The target is the bacterial nitrogen regulatory protein P-II.

Target sequence: MQDIRKVEIIIDTFHVQDALDILDQVKVSGYTVIKDTSGKGDRGIYCSDLDCNFTSSYIMTVCINEKQLDLLVELITPLLKKVGGMCLVGDAKWVIH

Starting nanobody, numbered sequentially like the target: QVQLVESGGGLVQPGGSLRLSCAASGIDISDDLVGWYRQAPGKQRELVARSLKGGLTFYADSVKGRFTISRDNDKSTVYLQMNSLKPEDTAVYYCNIYEFDEDTGTFDESWGQGTQVTVSS

Here is the predicted structure of the unmutated complex.
């Protein structure tokens, strides 16, 4: 198993591409997007129902070195301050085939 | 090594405009993270503007609406258009580029020597 840093981002679906552009800039090896999630945050309830005006999306990626993580955090922070959402960084072990 | 040369600084009256240029001779910056920082006397260097390869830009709150970062990838040049200049904008302005190094799998950070901007009546 390899030690890595897992990064989880929740952001308004309208702004997902901005978050993905950041991930591409920092050269993450890949990411997973789960679009149109429902939940509750500081900006209110979001959902995919016809009565809701917005949804949020969940993005998961990994960082394999600290420079990549530091740059990702530096770039995502002002985006999230502007449009809302969250970014969590956790320690994880990658199962290697 | 990347060489960055800033130009376009000078003395300007409040409310005036300047355009800074940063020439990154001999490299392709189309995939690079580029930015402008400034340092006023006695203060820490602070981010002014940043541009990602995809066109996403960020600005410090103090300059938002007045400054615009841009790049010309064909000329390997980064610009900072500064409008409605204030005395508080007086600083040395530095160009900054993060370049991915495929050999190390990490980023190389490059800085210019800076250009002085003075806003004074």
């Amino acid at each position: 198993m390899q030690d890595i840093r897992k990064v989880e981002i929740i952001i308004d679906t309208f702004h997902v591409q901005d978050a993905l552009d950041i991930l591409d800039q920092v050269k993450v090896s890949g990411y997973t997007v789960i679009k149109d999630t429902s939940g509750k945050g500081d900006r209110g309830i979001y959902c995919s129902d016809l009565d809701c005006n917005f949804t949020s999306s969940y993005i998961m990626t990994v960082c394999i070195n600290e420079k990549q993580l530091d740059l990702l955090v530096e770039l995502i922070t002002p985006l999230l301050k502007k449009v809302g959402g969250m970014c969590l960084v956790g320690d994880a072990k990658w199962v290697i085939h | 090594q990347v060489q960055l040369v800033e130009s376009g600084g000078g003395l300007v009256q409040p409310g005036g405009s300047l355009r800074l240029s940063c020439a990154a001779s001999g490299i392709d910056i189309s995939d690079d993270l580029v930015g402008w920082y400034r340092q006023a006397p006695g203060k820490q260097r602070e981010l002014v503007a940043r541009s990602l390869k995809g066109g996403l830009t960020f600005y410090a709150d103090s300059v938002k609406g007045r400054f615009t970062i841009s790049r010309d990838n064909d000329k390997s040049t980064v610009y900072l258009q500064m409008n409605s200049l204030k005395p508080e904008d007086t600083a040395v302005y530095y160009c900054n580029i993060y370049e991915f190094d495929e050999d190390t799998g990490t980023f190389d950070e490059s800085w210019g020597q800076g250009t002085q901007v003075t806003v004074s009546s």

Every structure and binding effect described here is a computed prediction, not a measurement.

Is the L56G+F100W variant predicted to bind better than the starting design, our first baseline? No, it is predicted to be worse. Glycine in CDR2 gives up leucine's contact with the target's D18 and I22, while tryptophan in CDR3 lies against the target's K27 as phenylalanine does. The binder's L52 also leaves I22, so lost hydrophobic cover is a plausible cause.

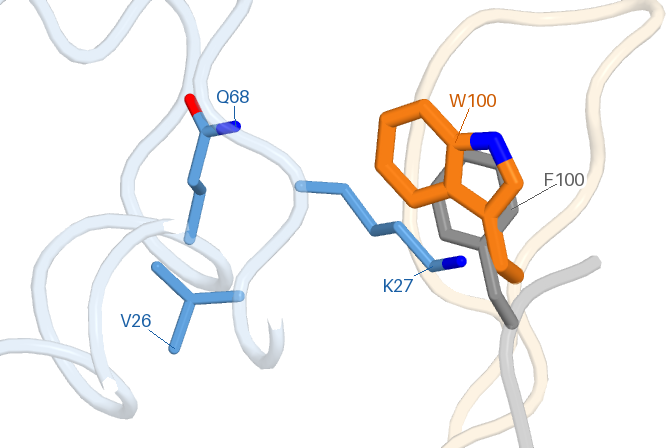
F100W near the target's V26, K27 and Q68, with the old side chain gray, the new one orange and target residues blue. The close-ups each come from a single predicted structure, whose polar contacts are dashed; some don't hold up in repeat predictions, and the text doesn't count them.

Does L33I+R50D+F107I help or harm predicted binding? It harms it greatly, leaving no reliable pose. In the baseline, L33 touches the target's Q25 and L75, F107 covers V26, K27 and L71, and R50 forms a salt bridge with E74. Aspartate would put like charges in that pair, though any of these substitutions could contribute.

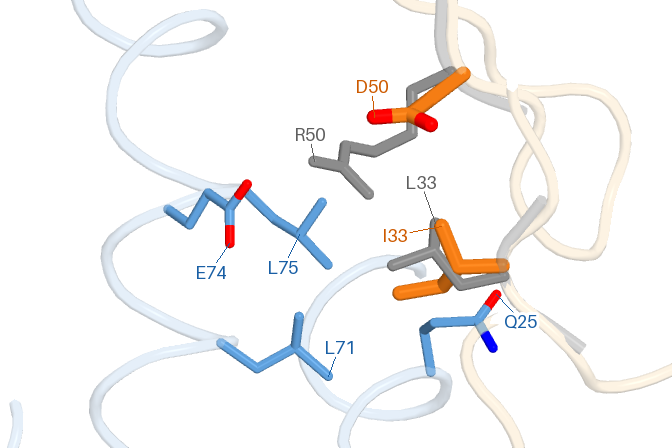
L33I and R50D laid onto the baseline's pose, near the target's Q25, L71, E74 and L75.

Is L56Y+F107N expected to favour or disfavour binding? It strongly disfavours it, and the binder cannot be placed with confidence. Tyrosine may be too bulky beside the target's I22, and polar asparagine may be a poor partner for V26 and L71.

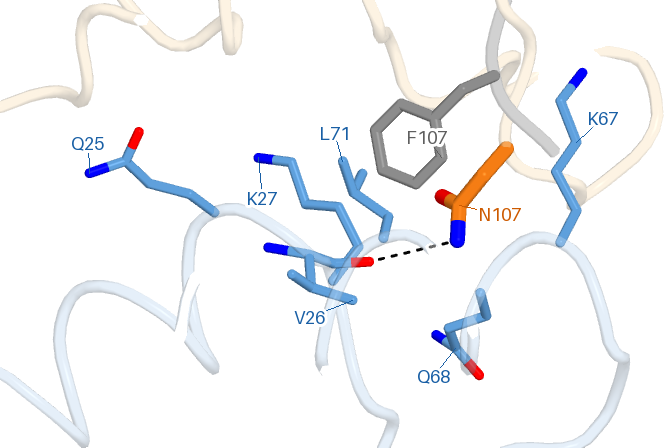
F107N with the target's Q25, V26, K27, K67, Q68 and L71.

With D32L+Y98R+E102V, is modelled binding tightened or loosened? Tightened, by the look of it, and this becomes the baseline. In CDR3, Y98 only grazes the target, whereas R98 forms a salt bridge with its E74. V102 reaches the target's K27, which gains a salt bridge from the binder's E99 and a hydrogen bond from F100's backbone. Position 32 in CDR1 merely brushes the target's Q25 either way. Better charge pairing probably helps, but no substitution is isolated.

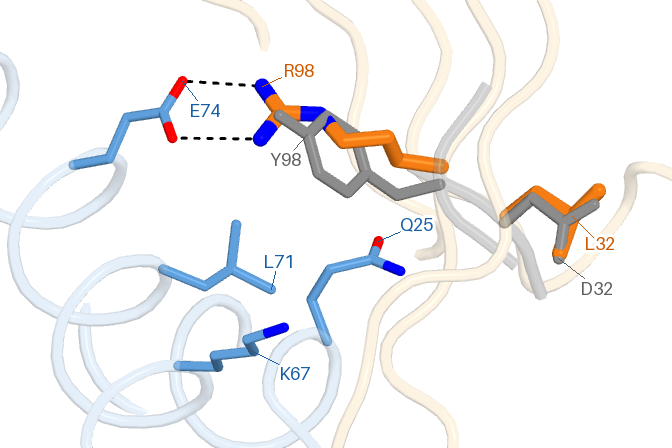
Y98R and D32L with the target's Q25, K67, L71 and E74.

Is the R50Y+V102E variant predicted to be the better binder? No, it is predicted to be worse. Tyrosine trades arginine's salt bridge to the target's E74 for a hydrogen bond to the backbone of L75, and E102 loses valine's hold on K27. The binder's Y37 picks up a hydrogen bond to E74, apparently without making up the loss.

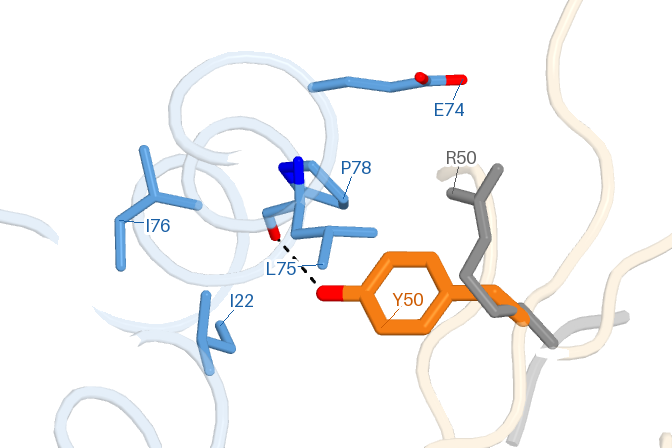
R50Y with the target's I22, E74, L75, I76 and P78.

Does L33Y+G105E help or harm binding in the prediction? It does great harm, and no dependable pose emerges. Tyrosine may not fit where leucine meets the target's Q25 and L75. G105's backbone hydrogen-bonds to the target's N65, and adding a side chain could disturb that part of CDR3.

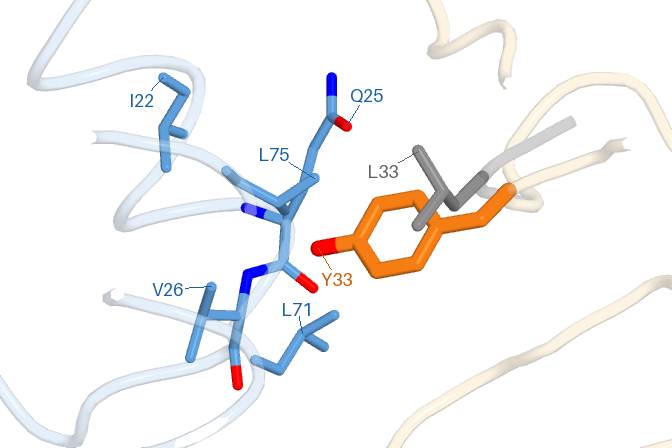
L33Y with the target's I22, Q25, V26, L71 and L75.

Does G54S+T106D favour or disfavour predicted binding? It favours it, and both substitutions join the baseline. Each position starts with only a glancing contact. Serine in CDR2 now hydrogen-bonds to the target's D21, and aspartate in CDR3 forms a salt bridge with its K67. Both seem to supply a charged target residue with a polar partner while disturbing nothing else.

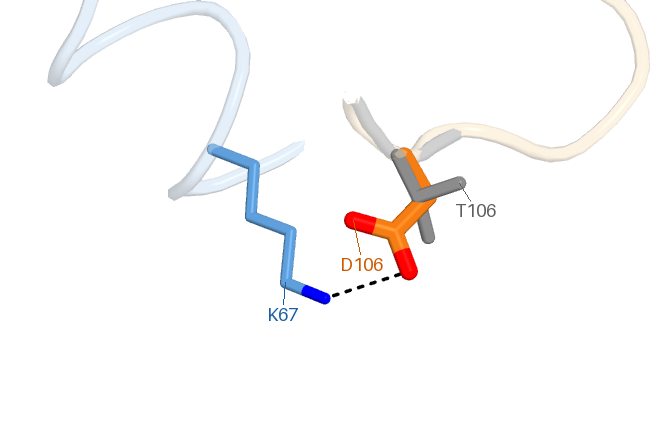
T106D beside the target's K67.

With L52R+L56V+D106L, is binding expected to tighten or loosen? It loosens sharply, with no trustworthy pose. Arginine brings charge and length to where L52 rests on the target's D21, I22 and Q25, valine shortens the reach toward D18 and I22, and leucine cannot pair with K67. Any of these could be responsible.

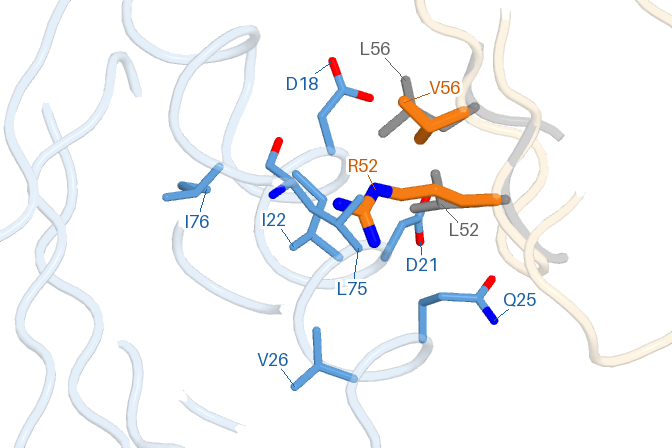
L52R and L56V laid onto the baseline's pose, near the target's D18, D21, I22 and Q25.

Is the L32A+K53S variant predicted to bind better? No, it is predicted to bind worse. S53 keeps the backbone hydrogen bond to the target's Q25 and adds another bond to it, but loses lysine's packing against D24 and Q25. A32 stays as marginal as leucine. Farther off, the binder's E99 and F100 lose their polar links to the target's K27, which may matter more than the local gain.

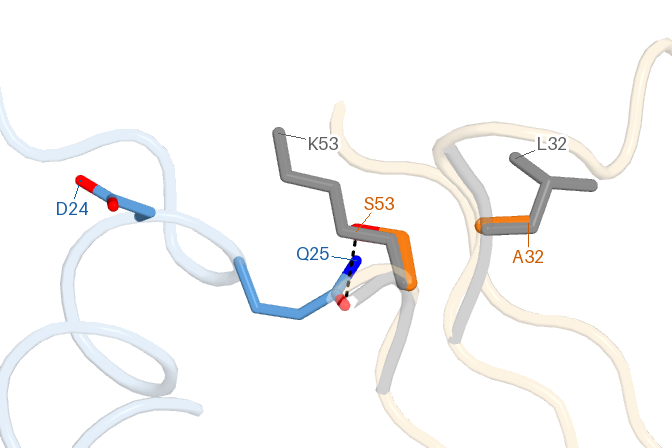
K53S and L32A with the target's D24 and Q25.

Does D106N+F107V help or harm modelled binding? It helps, and this is the new baseline. Asparagine turns the salt bridge with the target's K67 into a hydrogen bond, and valine only skims K67 and L71, where phenylalanine sits closely. These lighter contacts do not explain the gain.

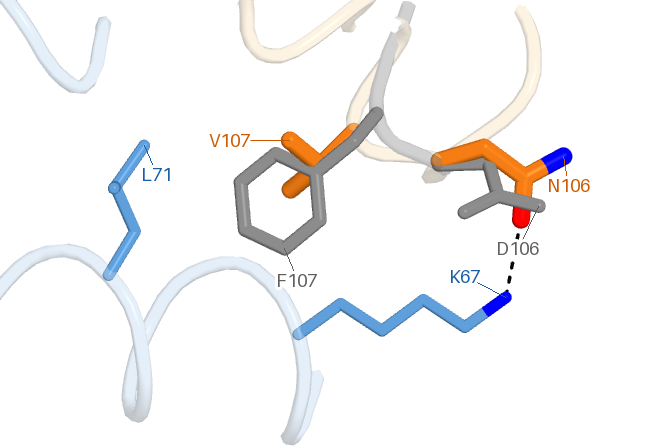
F107V and D106N with the target's K67 and L71.

Is L32D+S54G+R98Y predicted to favour or disfavour binding? It disfavours it heavily. These reversions remove the hydrogen bond to the target's D21 and the salt bridge from position 98 to E74, while position 32 still just brushes Q25. Y98 settles against the target's K67 and L71 instead, which suggests that this packing is a poor exchange for the polar bonds.

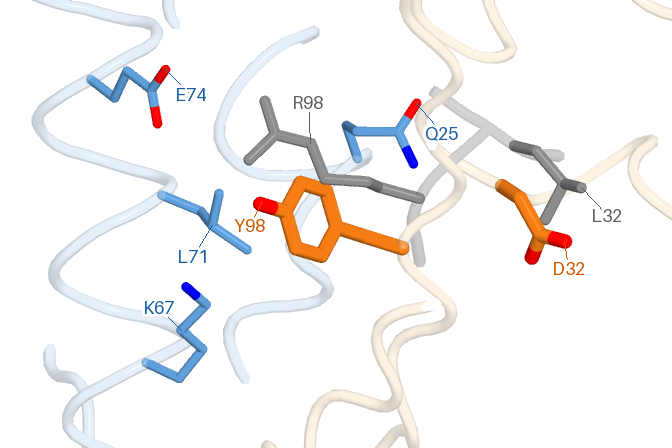
R98Y and L32D with the target's Q25, K67, L71 and E74.

With L33N+F58V, is computed binding tightened or loosened? Loosened considerably, it appears. Asparagine hydrogen-bonds to the target's Q25 but abandons L75. Valine in CDR2 keeps the target's P78 and swaps L79 for K82. Every replacement of L33 so far accompanies a large drop, hinting that leucine's shape matters, though it never changes alone.

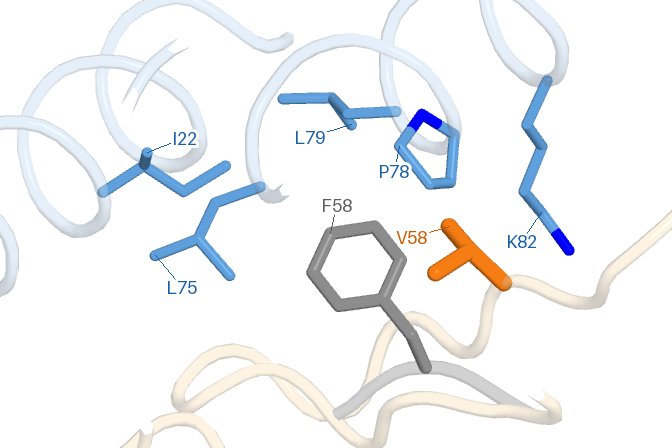
F58V with the target's I22, L75, P78, L79 and K82.

Is the S30R+N106D variant predicted to be the better binder? No, it is predicted to be comparable, so the baseline stands. Position 30 in CDR1 makes no lasting contact with either side chain, and D106 restores the salt bridge to the target's K67. That lysine seems about equally content with a charged or a neutral partner, which points tentatively to F107V as the source of the earlier gain.

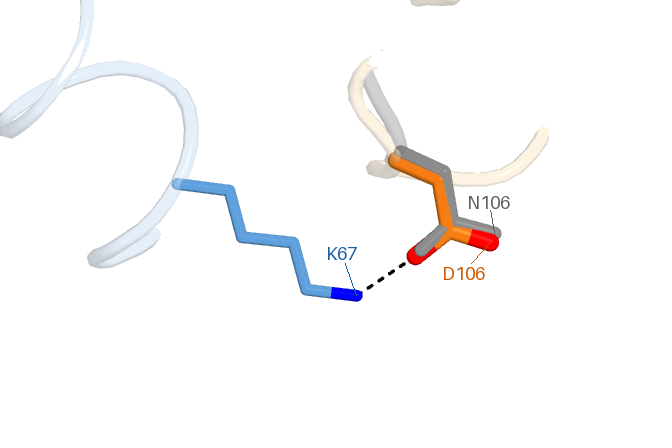
N106D beside the target's K67.

Does D31S+F58L+F100W help or harm expected binding? It harms it badly. S31 keeps the backbone hydrogen bond to the target's Q25, and L58 keeps P78 but loses L79. Tryptophan retains phenylalanine's contacts with the target's K27, I64, N65 and Q68 and spreads onto V26 and K67. Broader contact is no guarantee of a better prediction, and the contacts leave the size of this drop unexplained.

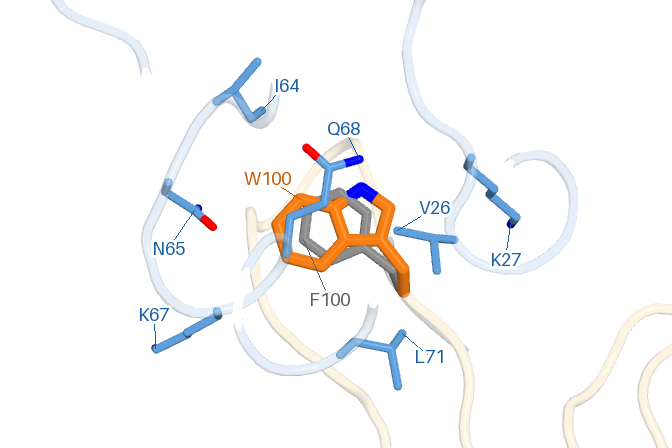
F100W with the target's V26, K27, I64, N65, K67, Q68 and L71.

Does F58D+F100Y favour or disfavour binding in the model? It does neither, and the baseline stays. D58 touches the target's P78 but not L79, while Y100 keeps K27, N65 and Q68 and lets go of I64. Losing L79 is therefore unlikely, by itself, to account for the large drops in the other steps that replace F58.

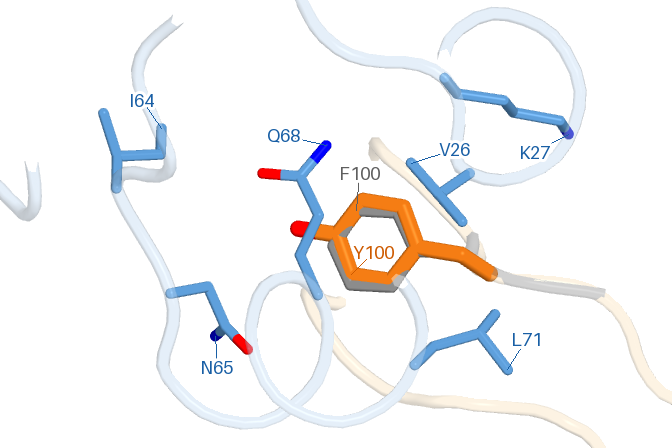
F100Y with the target's V26, K27, I64, N65, Q68 and L71.

With S54D+L56I+F100Y, is predicted binding tightened or loosened? Loosened, by the look of it. Aspartate gives up serine's hydrogen bond and puts a negative charge near the target's D21 and D24. Isoleucine keeps the target's D18 but loses I22, and Y100 again leaves I64. Since F100Y also appears in a comparable variant, the CDR2 substitutions are the likelier cause.

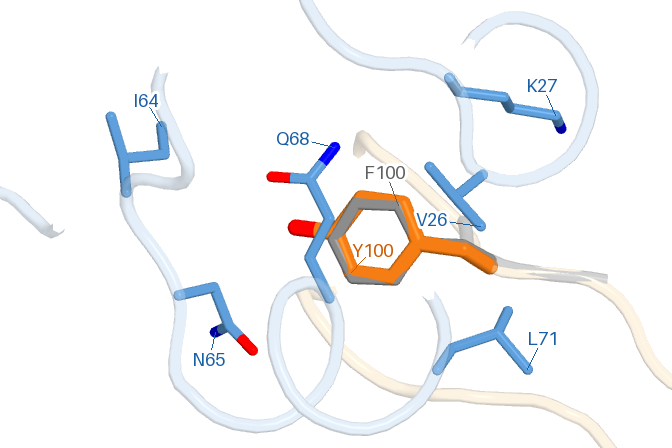
F100Y amid the target's V26, K27, I64, N65, Q68 and L71.

Which design comes out best? It is the baseline carrying D32L+G54S+Y98R+E102V+T106N+F107V, predicted to bind far better than the start and with a confidently modelled interface.

Its sequence: QVQLVESGGGLVQPGGSLRLSCAASGIDISDLLVGWYRQAPGKQRELVARSLKSGLTFYADSVKGRFTISRDNDKSTVYLQMNSLKPEDTAVYYCNIREFDVDTGNVDESWGQGTQVTVSS

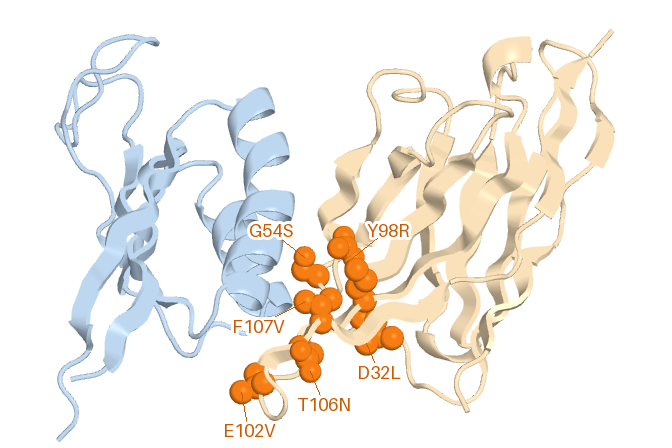
The final complex, with the target pale blue, the binder pale orange and side chains that differ from the start as orange spheres.

What does this target want from a binder? The predictions favour leucines at binder positions 33, 52 and 56, covering the target's I22, Q25 and L75. They favour arginines at 50 and 98 facing the target's E74, serine at 54 for D21, and lysine at 53 along D24 and Q25. In CDR3, they favour E99 and V102 around the target's K27, phenylalanine or perhaps tyrosine at 100, glycine at 105 beside N65, asparagine or aspartate at 106 for K67, and valine at 107. Positions 30 and 58 seem to allow some variation.

They argue against acidic side chains facing the target's D21, D24 or E74, against replacing those leucines even with close relatives, and against tryptophan at 100. Because substitutions always come in groups, each single-position preference remains an inference.